# Editing a minibinder against a DUF4143 protein

The target is a DUF4143 domain-containing protein from Acidobacteriota, possibly a single domain of it: MWGAAAGPLGGPILETAVLLQIVKAFVSRGEEPRIYFWRASAGAEVDLVVATGGKLIPIEVKLSSTPRPAMANWIRVFREDLGEKAAPSFVIHPGEVRLPLAPHVVALPFSEL

The starting binder has 74 residues: SPANSLVVKILDEDGNVQFSARVTKNGPRQIDEIKARLKRSNVDPRLARLAYALLLGFILDPSPEEGDRAAEEL

Predicted complex (target, then binder):
Amino acid sequence: MWGAAAGPLGGPILETAVLLQIVKAFVSRGEEPRIYFWRASAGAEVDLVVATGGKLIPIEVKLSSTPRPAMANWIRVFREDLGEKAAPSFVIHPGEVRLPLAPHVVALPFSEL
Amino acid sequence: SPANSLVVKILDEDGNVQFSARVTKNGPRQIDEIKARLKRSNVDPRLARLAYALLLGFILDPSPEEGDRAAEEL
């Protein structure tokens, strides 16, 4: 009864809501957000980077409520390439658990944005 | 005070910018230009729809459902 959820936060709608909430967080702080995103991976997940203050913030949006360390894999690699430009990074998910997945990479509930 | 602008960029697999727009809040006249630019772009249609929904949400503040519905017209 759910794959394509009919609820207010189905897959594509969840991605849009999360991206808008990220924008609101930076806008409310007086920062002009610069958002880079690319490729749709298999499935509805989005990879993006927010650039602000000379730093880059890798973010992954997942639809799974259960965060796992493997979700941080591309972020770990990307952070190594970024070096000192890398800011704390996030895997955003619809579940309730805030959990470290890797050094400087945190699984963050959407509700905590 | 809150920022009044947003920049969105869409990258290809090599990291090259395929689309870039800087928009300001409360300027609905921007929407037709952005829609036309996205339609002319060669970016992945799913990324174009996400970018449009995000830009529209910032400019007009519609619900995410309204933004996604509008983006389907791309």

The site includes a target strand, Arg34 to Phe37, which pairs with the binder's first strand. Beside it lie a helical surface, from Leu9 to Val27, and a loop carrying Trp38 and Arg39. All structures and binding effects here are computed, not measured.

Each variant is compared with the working design, initially the starting binder. An edit is carried forward only if it raises predicted affinity.

## 1. Asp61 to Gly

Binder Asp61, in a loop, grazes target Lys24. Will removing its side chain matter?

Predicted affinity is about the same. Glycine makes no steady target contact, suggesting that this marginal encounter contributes little.

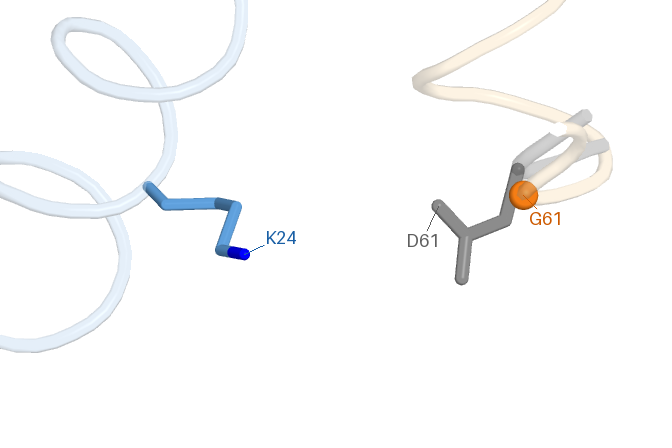
Asp61 to Gly near target Lys24, with the old side chain gray, the new one orange and target residues blue. Each close-up shows one of several predicted models, with close polar atoms joined by dashes; a bond that most other predictions lack is treated as absent in the text.

## 2. Val7 to Pro

In the binder's first strand, Val7 forms backbone hydrogen bonds with target Pro33 and Ile35 and rests against Arg34. Can proline stand in?

Predicted affinity is far lower. The bond to Pro33 disappears, and the binder's N-terminus loses its hold on target Val27. Proline has no backbone NH to donate, which probably disrupts the strand pairing.

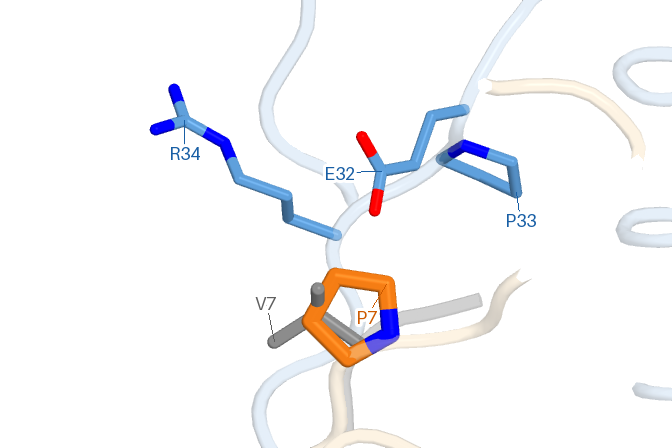
Val7 to Pro beside target Glu32, Pro33 and Arg34.

## 3. Arg46 to Asn

Arg46, in the binder's second helix, forms a salt bridge with target Glu15 and hydrogen-bonds to the backbone of Ala44. What happens with a shorter, neutral residue?

Predicted affinity hardly moves. Asparagine gives up both interactions and only brushes target Arg39, so the salt bridge appears dispensable.

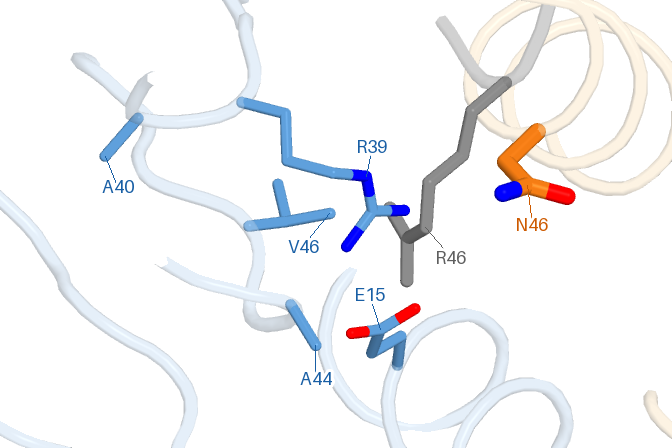
Arg46 to Asn near target Glu15, Arg39 and Ala44.

## 4. Leu11 to Tyr

Binder Leu11 lies against target Tyr36 and Trp38, and its backbone hydrogen-bonds to Phe37. Would another aromatic ring suit these neighbours?

The variant has much lower predicted affinity. Tyrosine keeps the same contacts, so they do not explain the drop.

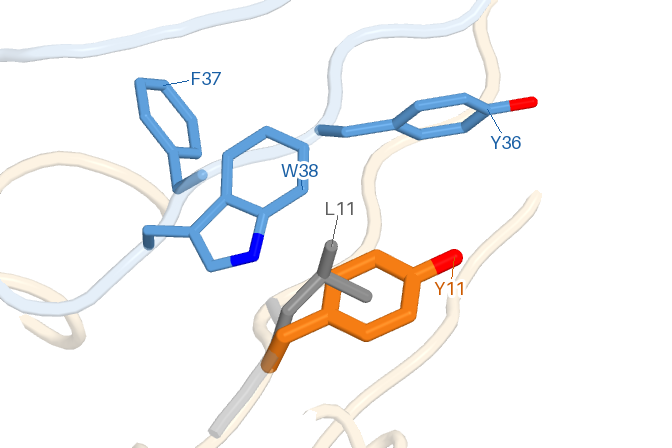
Leu11 to Tyr beside target Tyr36, Phe37 and Trp38.

## 5. Lys9 to Arg

Binder Lys9 pairs through its backbone with target Ile35 and Phe37 and leans on Tyr36. How does a different positive residue fare?

Predicted affinity is essentially unchanged. Arginine keeps the pairing and adds a hydrogen bond to Tyr36, but brings its charge near target Arg34. The backbone may matter more here than the side chain.

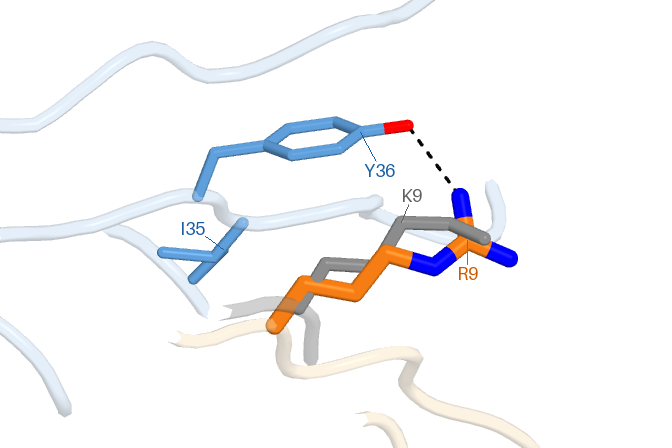
Lys9 to Arg beside target Ile35 and Tyr36.

## 6. Ser5 to Lys

Ser5, early in the binder's first strand, hydrogen-bonds to target Glu32. What does a positive charge do beside this acid?

It lowers predicted affinity. Lysine touches Glu32 but forms neither a hydrogen bond nor a salt bridge. Serine's short reach probably places its donor better.

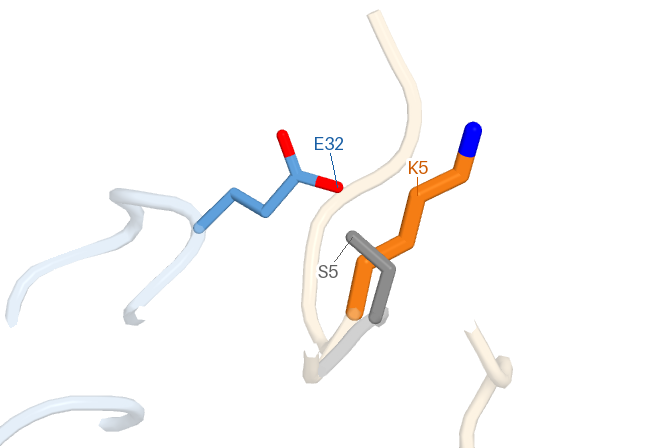
Ser5 to Lys beside target Glu32.

## 7. Leu50 to Ala

Leu50, in the binder's second helix, sits against target Glu15 and Phe37. Is a methyl group enough?

Predicted affinity falls. Alanine still touches Phe37 but not Glu15, and several contacts shift elsewhere. Leucine's bulk likely fills space between the target's helix and strand.

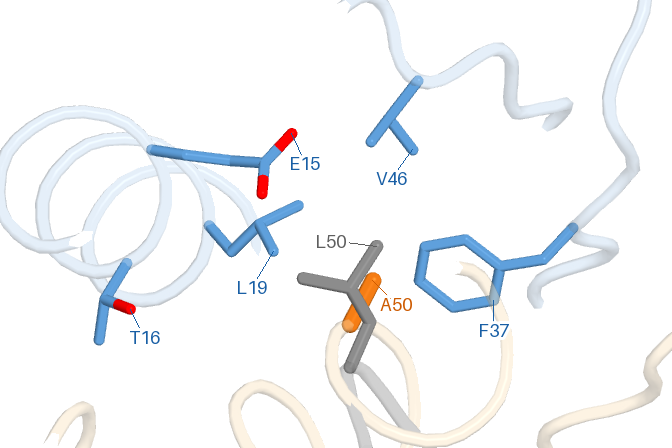
Leu50 to Ala near target Glu15, Leu19 and Phe37.

## 8. Val7 to Thr

Binder Val7 pairs with target Pro33 and Ile35 and touches Arg34. How does a polar residue of similar shape compare?

Predicted affinity is lower, although all those contacts survive. They leave the result unexplained, but the position may prefer a nonpolar side chain as well as an intact backbone NH.

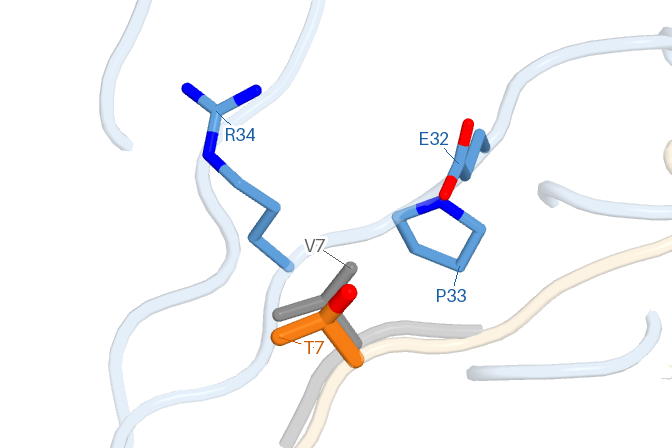
Val7 to Thr beside target Glu32, Pro33 and Arg34.

## 9. Lys9 to Tyr

Binder Lys9 lies along target Tyr36 within the paired strands. What if a neutral ring replaces its charge?

There is no real change in predicted affinity. Tyrosine touches target Arg34 and Tyr36 and preserves the backbone bonds. As with arginine, the pairing seems to be what counts.

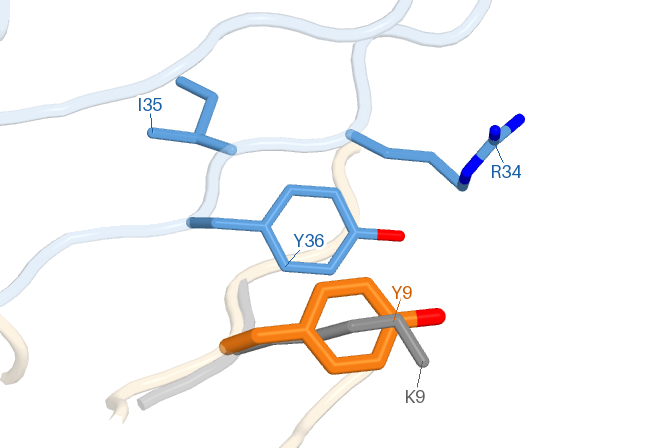
Lys9 to Tyr beside target Arg34, Ile35 and Tyr36.

## 10. Gly67 to Ala

Gly67, in the binder's third helix, has no steady target contact. Does helix-favoring alanine make a difference?

Predicted affinity stays level. Alanine does not engage the target either, and neighbouring Asp68 loses its hydrogen bond to target Ile13 at no apparent net cost.

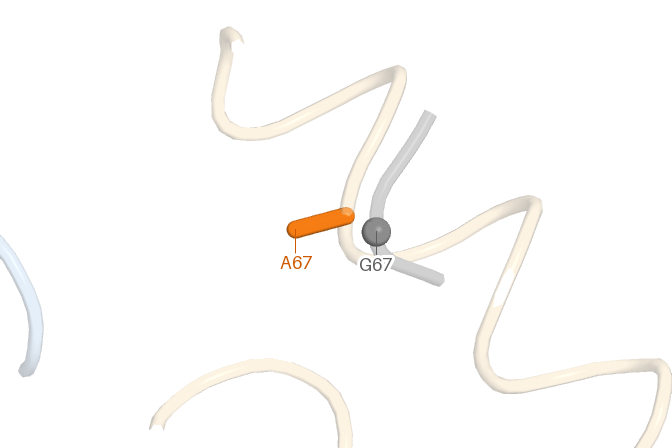
Gly67 to Ala, with no target residue close enough to draw.

## 11. Arg46 to Thr

Binder Arg46 reaches target Glu15 and Ala44. Can a small hydroxyl-bearing residue take its place?

The two designs have similar predicted affinity. Threonine hydrogen-bonds to target Arg39 instead, again suggesting that the original partners are optional.

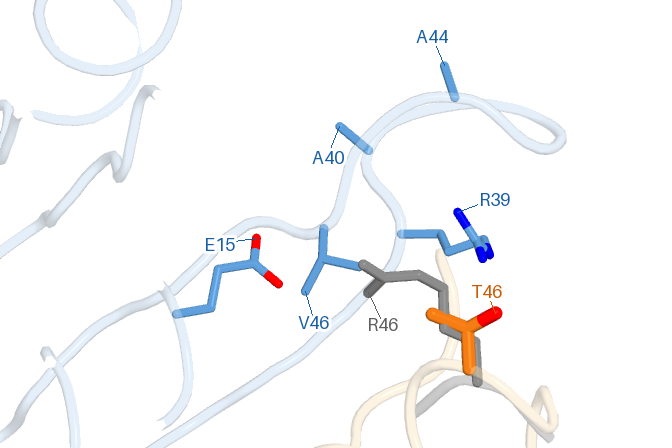
Arg46 to Thr near target Glu15, Arg39 and Ala44.

## 12. Arg22 to Ala

From the binder's second strand, Arg22 forms a salt bridge with target Glu32. What follows when it is cut back?

Predicted affinity drops. Alanine has no steady contact with the target. Unlike the bridge from Arg46, this one seems to matter, perhaps by securing the end of the paired strands.

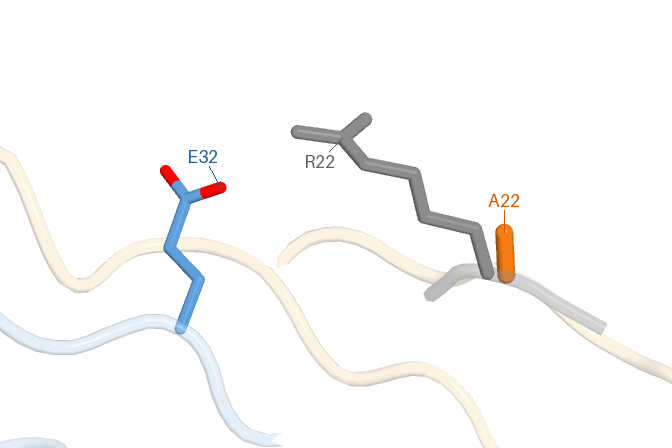
Arg22 to Ala near target Glu32.

## 13. Phe58 to Ile

Phe58, in the binder's second helix, covers target Val23 and Val27. Will a smaller hydrophobic residue serve?

Predicted affinity is sharply lower. Isoleucine reaches only Val23, while binder Pro2 and Ala3 also lose contact with Val27. The ring probably helps hold this nonpolar corner together.

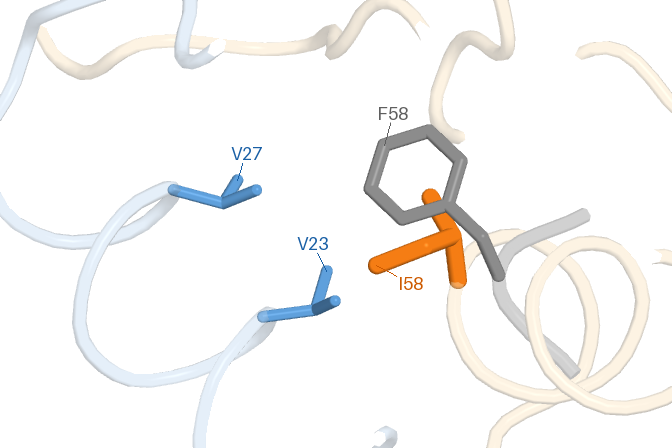
Phe58 to Ile beside target Val23 and Val27.

## 14. Leu6 to Tyr

Binder Leu6 nestles among target Val23, Pro33 and Ile35. How does tyrosine suit this spot?

Predicted affinity is far lower, and the binder cannot be placed reliably on the target. No new contacts can be trusted, but a large ring with a polar tip may not fit this nonpolar pocket.

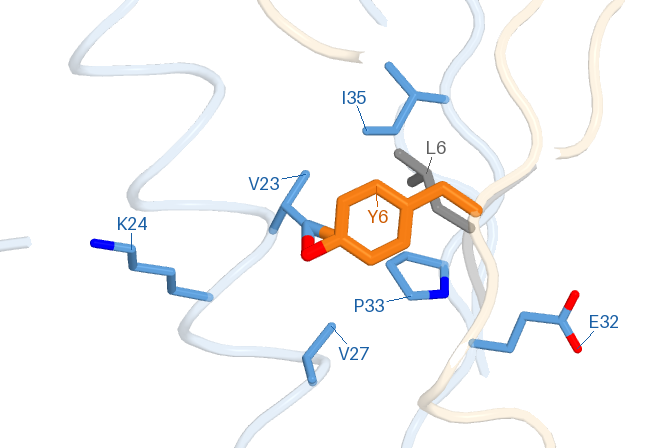
Leu6 to Tyr near target Val23, Pro33 and Ile35.

## 15. Ala53 to Glu

Ala53, in the binder's second helix, lies just within reach of target Thr16. What does a longer, acidic side chain bring?

The result is a large fall in predicted affinity. Glutamate hydrogen-bonds to Thr16, but binder Pro64 loses target Thr16 and Ala17, and Asp68 loses its bond to Ile13. The new side chain probably crowds out the third helix.

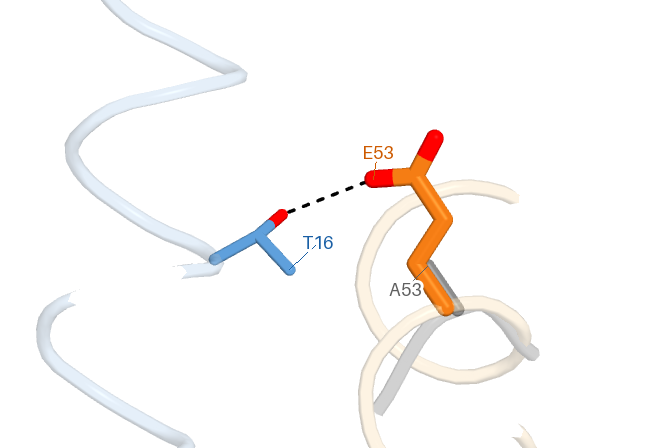
Ala53 to Glu beside target Thr16.

## 16. Arg46 to Tyr

Binder Arg46 bonds with target Glu15 and the Ala44 backbone. How does a long, uncharged aromatic residue compare?

Predicted affinity holds steady. Tyrosine hydrogen-bonds to both partners and also touches target Arg39. With asparagine and threonine faring alike, this position appears broadly tolerant.

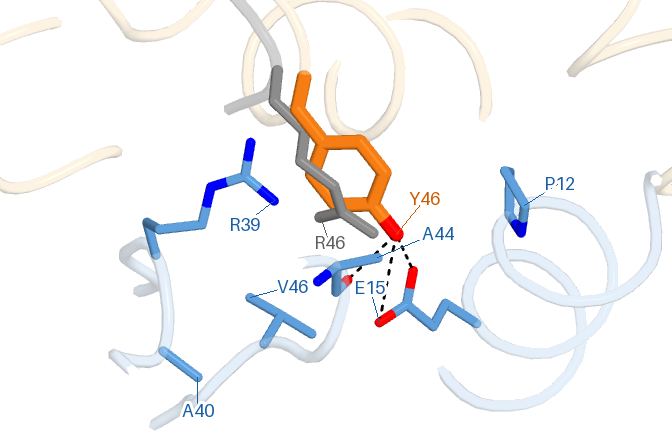
Arg46 to Tyr near target Glu15, Arg39 and Ala44.

## 17. Asp68 to Thr

Asp68, in the binder's third helix, hydrogen-bonds to target Thr16 and the backbone of Ile13. What comes of swapping its carboxylate for a hydroxyl and a methyl?

Predicted affinity is higher, and this variant becomes the working design. Threonine loses the Ile13 bond, keeps one to Thr16 and settles against target Leu9, Pro12 and Ile13. Binder Ala53 and Arg69 also gain contacts. This largely nonpolar patch likely suits threonine better than a charge.

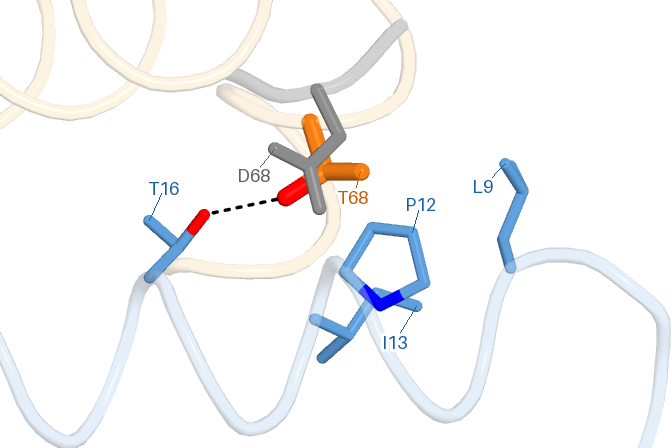
Asp68 to Thr among target Leu9, Pro12, Ile13 and Thr16.

## 18. Leu47 to Asp

Leu47, in the binder's second helix, touches target Phe37, Trp38 and Arg39. How does an acid fare here, with Thr68 in place?

Predicted affinity rises, so the edit joins the working design. Aspartate gives up Trp38, still touches Phe37 and forms a salt bridge with Arg39. Other contacts shift, including a new hydrogen bond from binder Asp12 to Trp38, but charge pairing is the likeliest explanation.

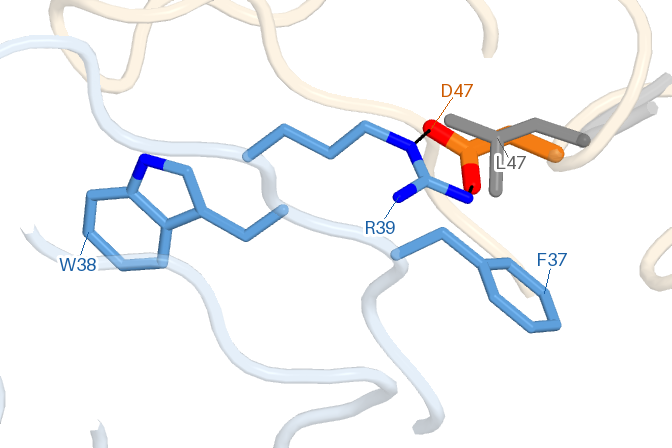
Leu47 to Asp beside target Phe37, Trp38 and Arg39.

## The final design

The best design combines Asp68 to Thr with Leu47 to Asp. Its interface is confidently modelled, and its predicted affinity is higher than the starting binder's.

Its sequence is: SPANSLVVKILDEDGNVQFSARVTKNGPRQIDEIKARLKRSNVDPRDARLAYALLLGFILDPSPEEGTRAAEEL

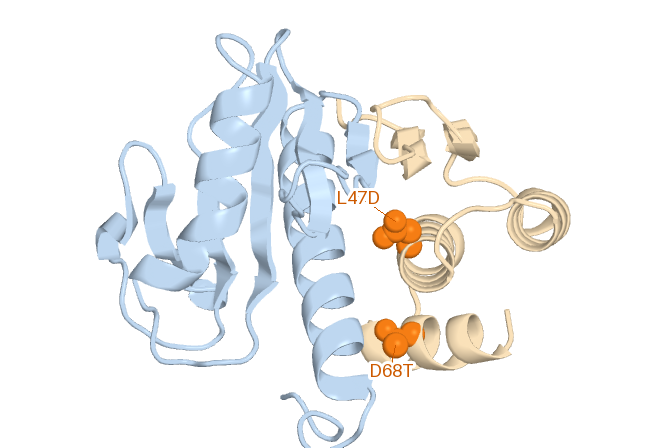
The final complex, with the target pale blue, the binder pale orange and the changed side chains as orange spheres.

## What this target wants

The predictions favor a binder strand whose residues 7, 9 and 11 pair through their backbones with target Pro33, Ile35 and Phe37. Binder position 7 prefers valine to threonine or proline, and position 11 prefers leucine to tyrosine.

They also favor well-fitted hydrophobic side chains: binder Leu6 by target Pro33, Leu50 by Phe37, and Phe58 by Val23. Near the target's helical surface, small Ala53 and neutral Thr68 do best among the residues tried.

The favored polar partners are binder Ser5 and Arg22 for target Glu32, and Asp47 for target Arg39. Binder positions 9, 46, 61 and 67 tolerate the edits tried.

The predictions argue against interrupting the strand pairing, putting tyrosine at binder position 6 or 11, shrinking 50 or 58, and placing glutamate at 53. An added hydrogen bond alone does not ensure higher predicted affinity, especially when neighbouring contacts are lost.